# A nanobody against a bacterial HTH LysR-type domain-containing protein

Target, a bacterial HTH LysR-type domain-containing protein: MEFRQLGYFVAVAEERHFGRAARRLYVTGPSLSQQIQALERDLHVTLFERSPRSVVLTPAGEVLLQHAHVLLARAERARDEVRSVGPL

Starting nanobody, numbered sequentially along the chain: QVQLQESGGGLVQAGGSLRLSCAASGSISDIITMGWYRQAPGKLRELVAAIFRSGKTIYADSVKGRFTISRDNAKNTVYLQMNSLKAEDTAVYYCNAFDITGPDWRFYWGQGTQVTVSS

Computed backbone of the complex, before any changes:
Amino acid sequence: MEFRQLGYFVAVAEERHFGRAARRLYVTGPSLSQQIQALERDLHVTLFERSPRSVVLTPAGEVLLQHAHVLLARAERARDEVRSVGPL
Amino acid sequence: QVQLQESGGGLVQAGGSLRLSCAASGSISDIITMGWYRQAPGKLRELVAAIFRSGKTIYADSVKGRFTISRDNAKNTVYLQMNSLKAEDTAVYYCNAFDITGPDWRFYWGQGTQVTVSS
């Protein structure tokens, strides 16, 4: 499970559309879909249920969304603390 | 850059209520969530609630049913209604905004507002 994959997951959850999320992330739709599928394989769960008009979080996806928000916030804080030690 | 200004903190008795507000300004077009974290002395900052641009909300288990997050998009302001307050809710509450654009992500933080729940 990679932090980049968690960022991609949060973007898809917000946009509820892979194409819009891909545009926000500056990646292609197929590349984004491949990364979400890789995350689902790594966790052994389905995170989204897709229909013709929407992308909806599964129960496992709801659990991951809360954890992803926290994990990304902590990773960003850790990066900032490390950077503040050097010549700023 | 995004600036966040919290208000509404204070001292309240257990069982009481408070409403926190956070106004966002600056480069806010790319923000996908706004929300609240809290930090008690000697503890790590923890998620309380967040609301997505789409209106979807997330809550920490410890506050579900007691706290409600909402937003006013016209004012770029997020609110946290805190009911049935407990001593364990005592902390500095930080507004945050989450931006994910391109290959990276960024959180912006307010200065924090103290909430103290007395028994």
């Amino acid at each position: 499970m990679e932090f980049r994959q968690l960022g991609y997951f949060v973007a898809v959850a917000e946009e509820r559309h892979f194409g819009r999320a891909a545009r926000r992330l500056y990646v292609t739709g197929p590349s984004l879909s491949q990364q979400i599928q890789a995350l689902e394989r790594d966790l052994h769960v389905t995170l989204f249920e897709r229909s013709p008009r929407s992308v909806v979080l599964t129960p496992a996806g709801e659990v991951l969304l809360q954890h992803a928000h926290v994990l990304l916030a902590r990773a960003e804080r850790a990066r900032d603390e490390v950077r503040s030690v050097g010549p700023l | 850059q995004v600036q966040l200004q919290e208000s509404g903190g204070g001292l309240v008795q257990a069982g009481g209520s408070l409403r926190l507000s956070c106004a966002a300004s600056g480069s806010i077009s790319d923000i996908i969530t706004m929300g609240w974290y809290r930090q008690a002395p000697g503890k790590l900052r923890e998620l309380v609630a967040a609301i997505f641009r789409s209106g979807k909300t997330i809550y920490a288990d410890s506050v579900k049913g007691r706290f409600t997050i909402s937003r006013d998009n016209a004012k770029n302001t997020v609110y946290l209604q805190m009911n049935s307050l407990k001593a364990e809710d005592t902390a500095v509450y930080y507004c945050n905004a989450f931006d994910i654009t391109g290959p990276d992500w960024r959180f912006y933080w307010g200065q924090g507002t103290q909430v103290t729940v007395s028994s």

Every structure and effect described here comes from computer prediction rather than measurement.

## CDR1, CDR2 and the target's E14 and R24

Problem: Binder F52 packs against target V10, E14 and L65. Does F to L at position 52 loosen the predicted hold?

Solution: Yes, it loosens, so the starting design remains the baseline. L52 reaches only E14, suggesting that leucine cannot span this patch as the ring does.

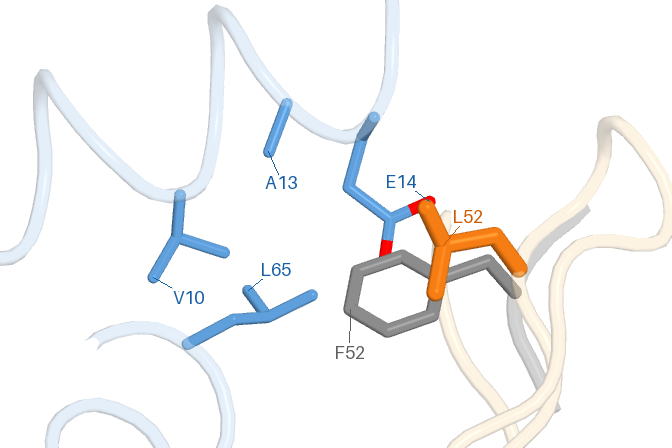
F to L at 52 beside target V10, E14 and L65, with the old side chain gray, the new orange and the target blue. Throughout, dashed lines are the polar contacts of just the one model drawn; some don't hold up in repeat predictions, and the text doesn't count them.

Problem: Binder I32 rests on target E14 and R24, while S54 grazes E14 and R16. Would I to V at position 32 with S to N at 54 give a better binder?

Solution: Yes, a better predicted binder, and our new baseline. V32 keeps only E14, but N54 hydrogen-bonds to the target backbone at A13 and E14 and packs on R16. Those bonds plausibly help, though neither mutation is tested alone.

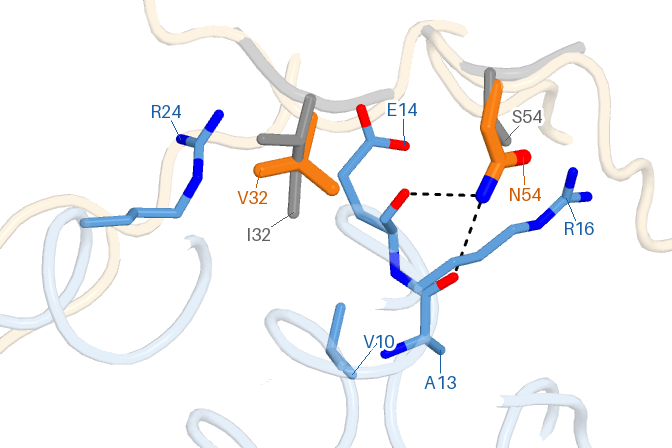
I to V at 32 and S to N at 54 near target A13, E14, R16 and R24.

Problem: The backbone of binder D30 bonds to target R24. How does D to N at position 30 alter the interaction?

Solution: The predicted interaction is essentially unaltered, and the baseline stays. The bond survives, presumably because it needs no particular side chain.

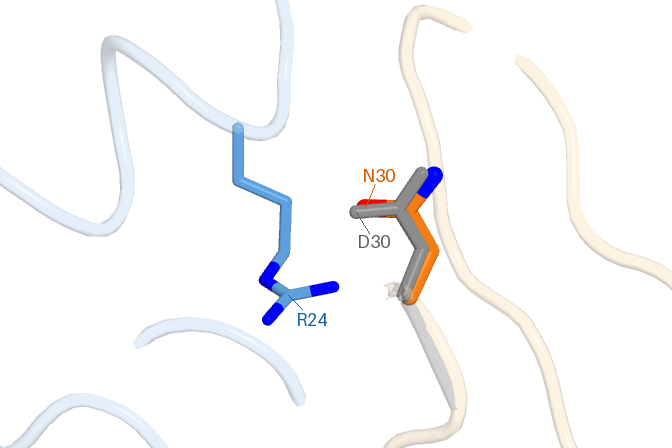
D to N at 30 beside target R24.

Problem: Binder N54 bonds to target A13 and E14, and P103's backbone to target R4. Do N to T at position 54 and P to E at 103 reduce the hold?

Solution: Yes, the modelled hold drops sharply. T54 hardly reaches the target and E103 has no stable contact. Either loss could be responsible.

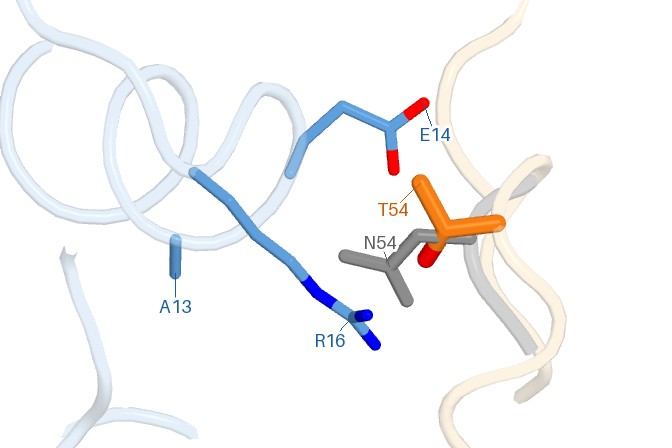
N to T at 54 near target A13, E14 and R16.

## CDR3 and the aromatic contacts

Problem: Binder D30 and G102 make backbone bonds to target R24, and P103 to R4. Would D to A at position 30, G to V at 102 and P to E at 103 improve the binder?

Solution: No, it is predicted to be far worse. A30 keeps its bond, but V102 trades its own for packing on target Y26, and E103 disengages. The loop may need the backbone shapes that glycine and proline favor.

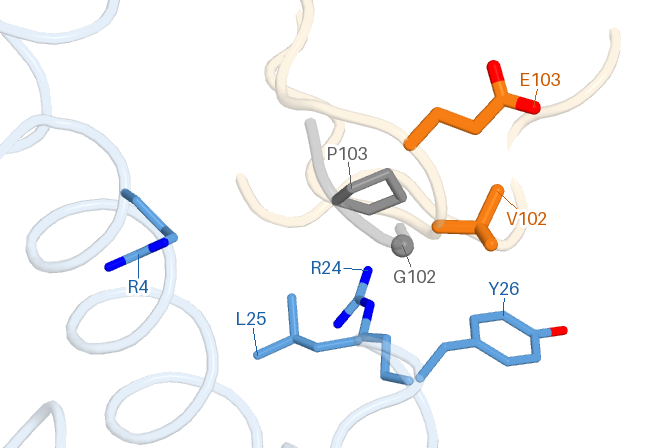
G to V at 102 and P to E at 103 near target R4, R24 and Y26.

Problem: Binder G102 bonds to target R24, and F107 lies across target H69, L72, A73 and E76. What do G to N at position 102 and F to L at 107 do to the interaction?

Solution: The computed interaction is greatly diminished. No reliable binding arrangement emerges, so contacts cannot tell us why.

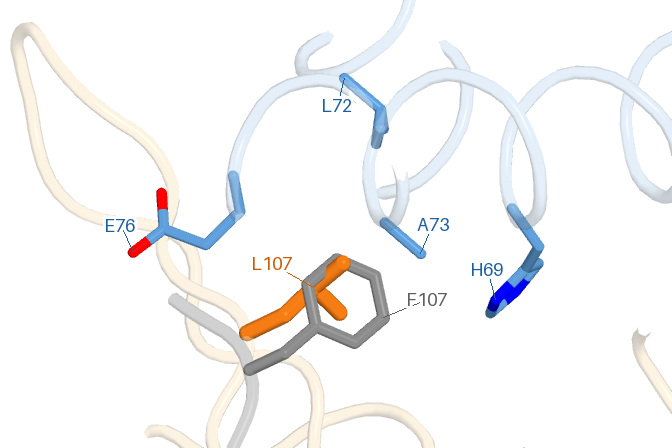
F to L at 107 with target H69, L72, A73 and E76.

Problem: Binder V32 touches target E14, F52 covers V10, E14 and L65, and F107 spans the helix around L72. Do V to Q at position 32, F to W at 52 and F to H at 107 weaken the hold?

Solution: Yes, the predicted hold is far weaker. The binder's placement is uncertain, and we cannot single out one mutation.

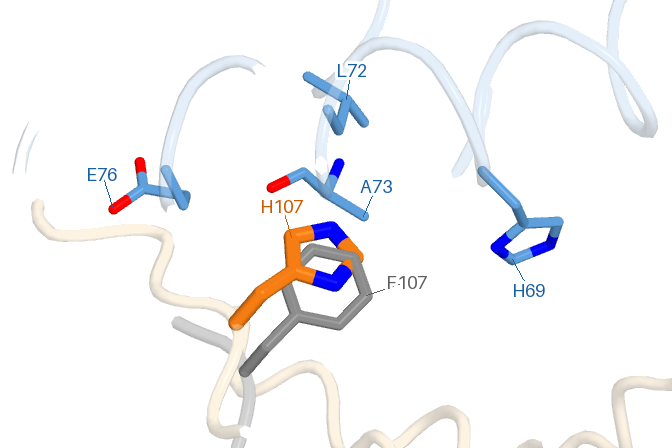
F to H at 107 with target H69, L72, A73 and E76.

Problem: Binder F52 and N54 flank target E14, and K56 forms a salt bridge with target E62. Would F to Y at position 52, N to W at 54 and K to H at 56 be worth ordering?

Solution: No, expect a far worse binder. Y52 loses target V10, while W54 still bonds to the target backbone and H56 hydrogen-bonds to E62. Extra bulk may shift the loop, but the contacts explain little.

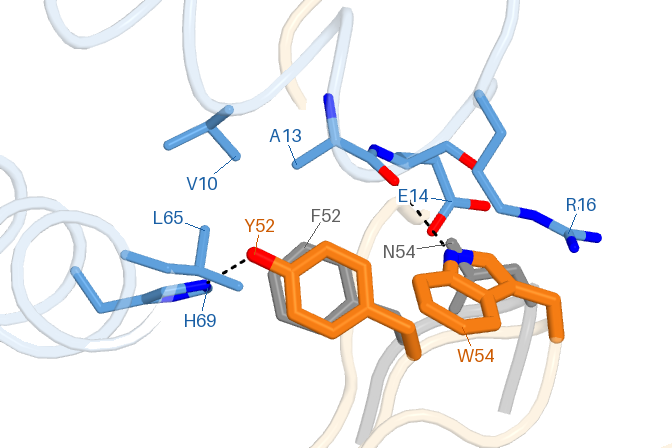
F to Y at 52 and N to W at 54 near target V10, A13, E14 and L65.

Problem: Binder N96 brushes target H69, F98 packs on H69 and L72, and D104 has no lasting contact. How do N to K at position 96, F to S at 98 and D to E at 104 affect the interaction?

Solution: It is much diminished in the prediction, with no dependable docking. Lost hydrophobic surface or a charge crowded near H69 are only guesses.

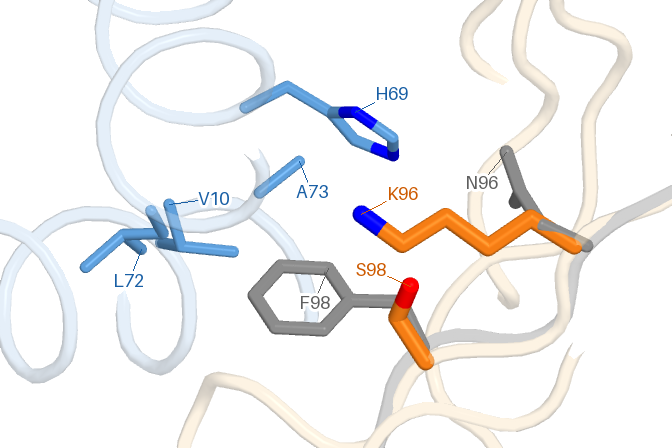
N to K at 96 and F to S at 98, overlaid on the earlier pose, near target H69 and L72.

Problem: Binder D104 makes no steady contact, whereas F107 covers target H69, L72, A73 and E76. Do D to S at position 104 and F to H at 107 reduce the hold?

Solution: Yes, the modelled hold is greatly reduced. S104 remains unengaged. H107 gains hydrogen bonds to the target backbone but loses L72, so polar bonds may be a poor substitute for hydrophobic packing here.

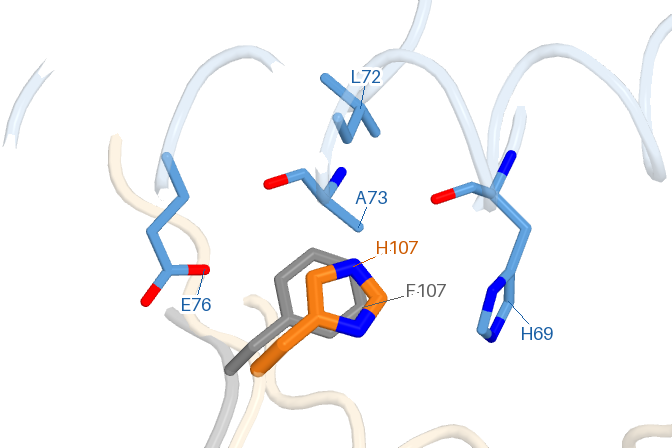
F to H at 107 against target H69, L72, A73 and E76.

## Around the target's H69 and L72

Problem: Binder T33 bonds to target H69, K56 pairs with E62, and W105 packs on F3 and L72. Would T to H at position 33, K to E at 56 and W to V at 105 make a better binder?

Solution: No, a far worse one is predicted, without a trustworthy pose. E56 could repel target E62, and valine offers much less surface than tryptophan.

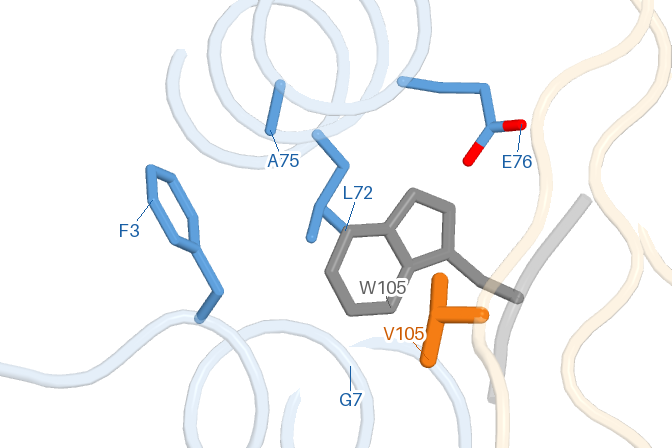
W to V at 105 with target F3 and L72.

Problem: Binder D30 bonds to target R24, and F52 sits on V10, E14 and L65. How do D to N at position 30 and F to Y at 52 change the interaction?

Solution: The computed interaction falls steeply. Y52 loses V10 and bonds to target H69, while binder T33 and Y37 lose bonds to that histidine. Since N30 alone is neutral, the added hydroxyl is the likelier cause.

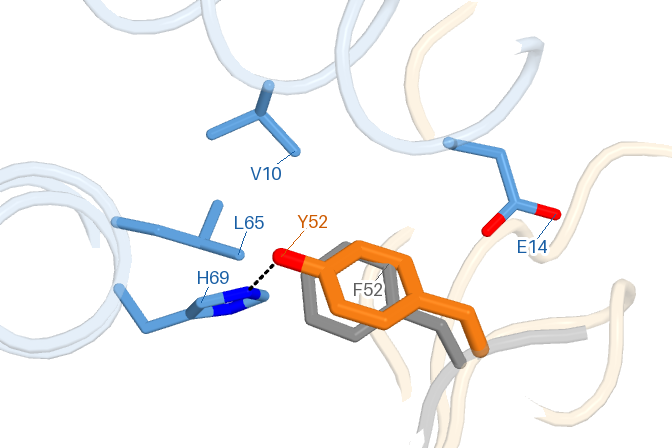
F to Y at 52 near target V10, E14, L65 and H69.

Problem: Binder T33 and I58 meet target H69, I58 also touches L65, and W105 covers F3 and L72. Do T to N at position 33, I to W at 58 and W to M at 105 loosen the hold?

Solution: Yes, the predicted hold is far looser. No convincing complex forms in the model, leaving the cause open.

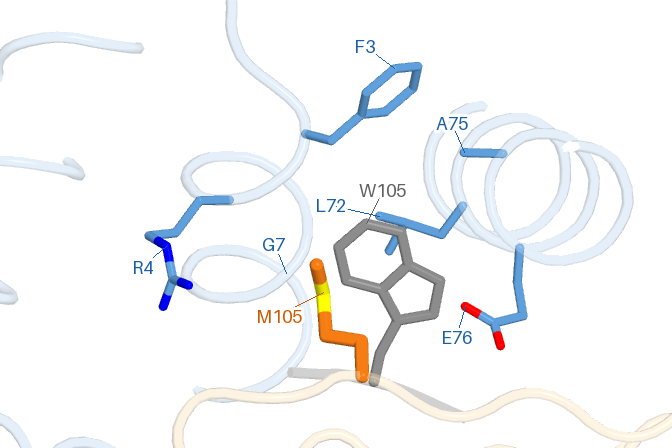
W to M at 105 with target F3 and L72.

Problem: Binder T33 hydrogen-bonds to target H69. Would T to S at position 33 give a better binder?

Solution: Yes, the prediction improves, and this becomes the baseline. S33 keeps the bond, and binder V32, F98 and I100 gain packing on target R24, V10 and A11, respectively, although some other contacts lapse. Removing a methyl group may let the loops settle closer.

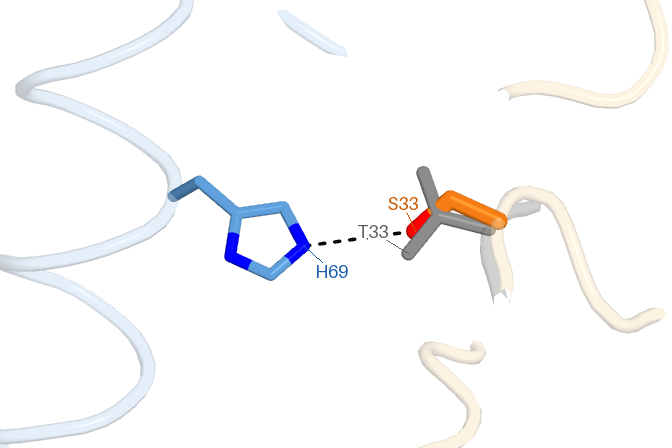
T to S at 33 beside target H69.

Problem: Binder S33 bonds to target H69, and F107 covers H69, L72, A73 and E76. What do S to N at position 33 and F to I at 107 do to the interaction?

Solution: The modelled interaction is greatly diminished. N33 bonds to target E14 instead, and I107 loses H69 and L72. Both changes plausibly undermine the grip on this helix.

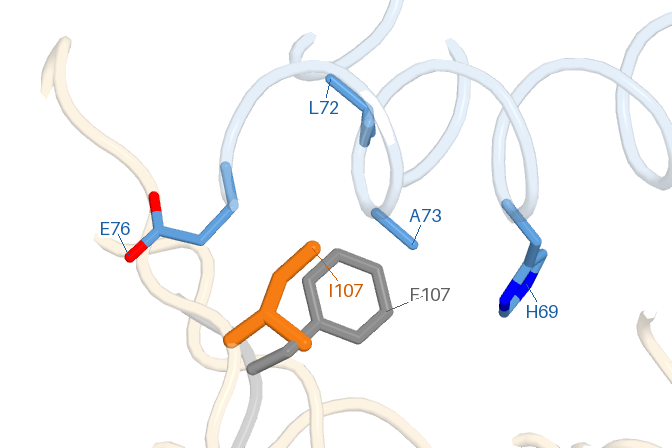
F to I at 107 near target H69, L72, A73 and E76.

## The loops facing the target's R24 and E62

Problem: Binder T101 and G102 both bond to target R24, and T101 also leans on Y26. Do T to P at position 101 and G to I at 102 reduce the hold?

Solution: Yes, the predicted hold is reduced. P101 loses contact and I102 packs on target L25, which apparently does not repay the lost bonds.

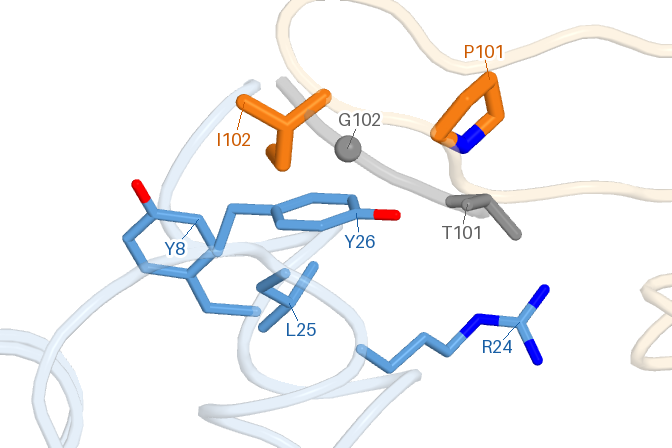
T to P at 101 and G to I at 102 near target R24, L25 and Y26.

Problem: Binder K56 pairs with target E62 and packs on L65, F98 touches V10, H69 and L72, and D99 lacks a steady partner. Would K to H at position 56, F to L at 98 and D to E at 99 improve the binder?

Solution: Yes, a better binder is predicted, and it becomes the baseline. H56 hydrogen-bonds to E62 and keeps L65, L98 makes only faint contact, and E99 stays free. Binder D30 gains a salt bridge and I100 a backbone bond to target R24. These may help, but no single mutation can take the credit.

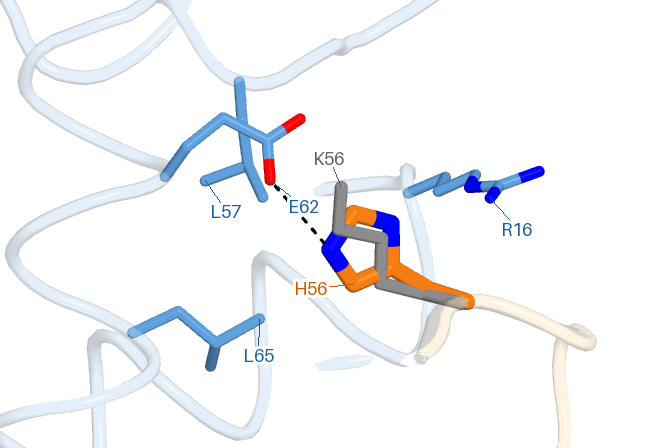
K to H at 56 near target E62 and L65.

## The whole interface

That design is the overall best, predicted to bind far better than the start. It carries V32, S33, N54, H56, L98 and E99.

Final sequence: QVQLQESGGGLVQAGGSLRLSCAASGSISDIVSMGWYRQAPGKLRELVAAIFRNGHTIYADSVKGRFTISRDNAKNTVYLQMNSLKAEDTAVYYCNALEITGPDWRFYWGQGTQVTVSS

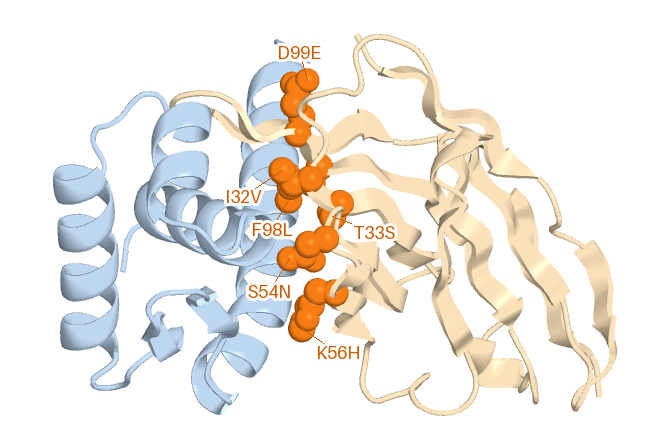
The final complex, target pale blue and binder pale orange, with changed side chains as orange spheres.

The predictions favor broad hydrophobic cover of the target's long helix: binder F52 on L65, F107 across H69 to E76, and W105 on L72 and nearby F3. Every design replacing one of these fares worse, though only position 52 is tested alone. Binder Y37 and I58 add packing on target H69 throughout the baselines.

Among polar contacts, the predictions favor a small hydroxyl at binder position 33 for target H69, asparagine at 54 for the backbone of target A13 and E14, and a hydrogen-bond donor at 56 for target E62. They also favor keeping binder G102 and P103, in the loop that bonds to target R24. They argue against tyrosine at 52, larger side chains at 33 and, less certainly, an acid facing target E62.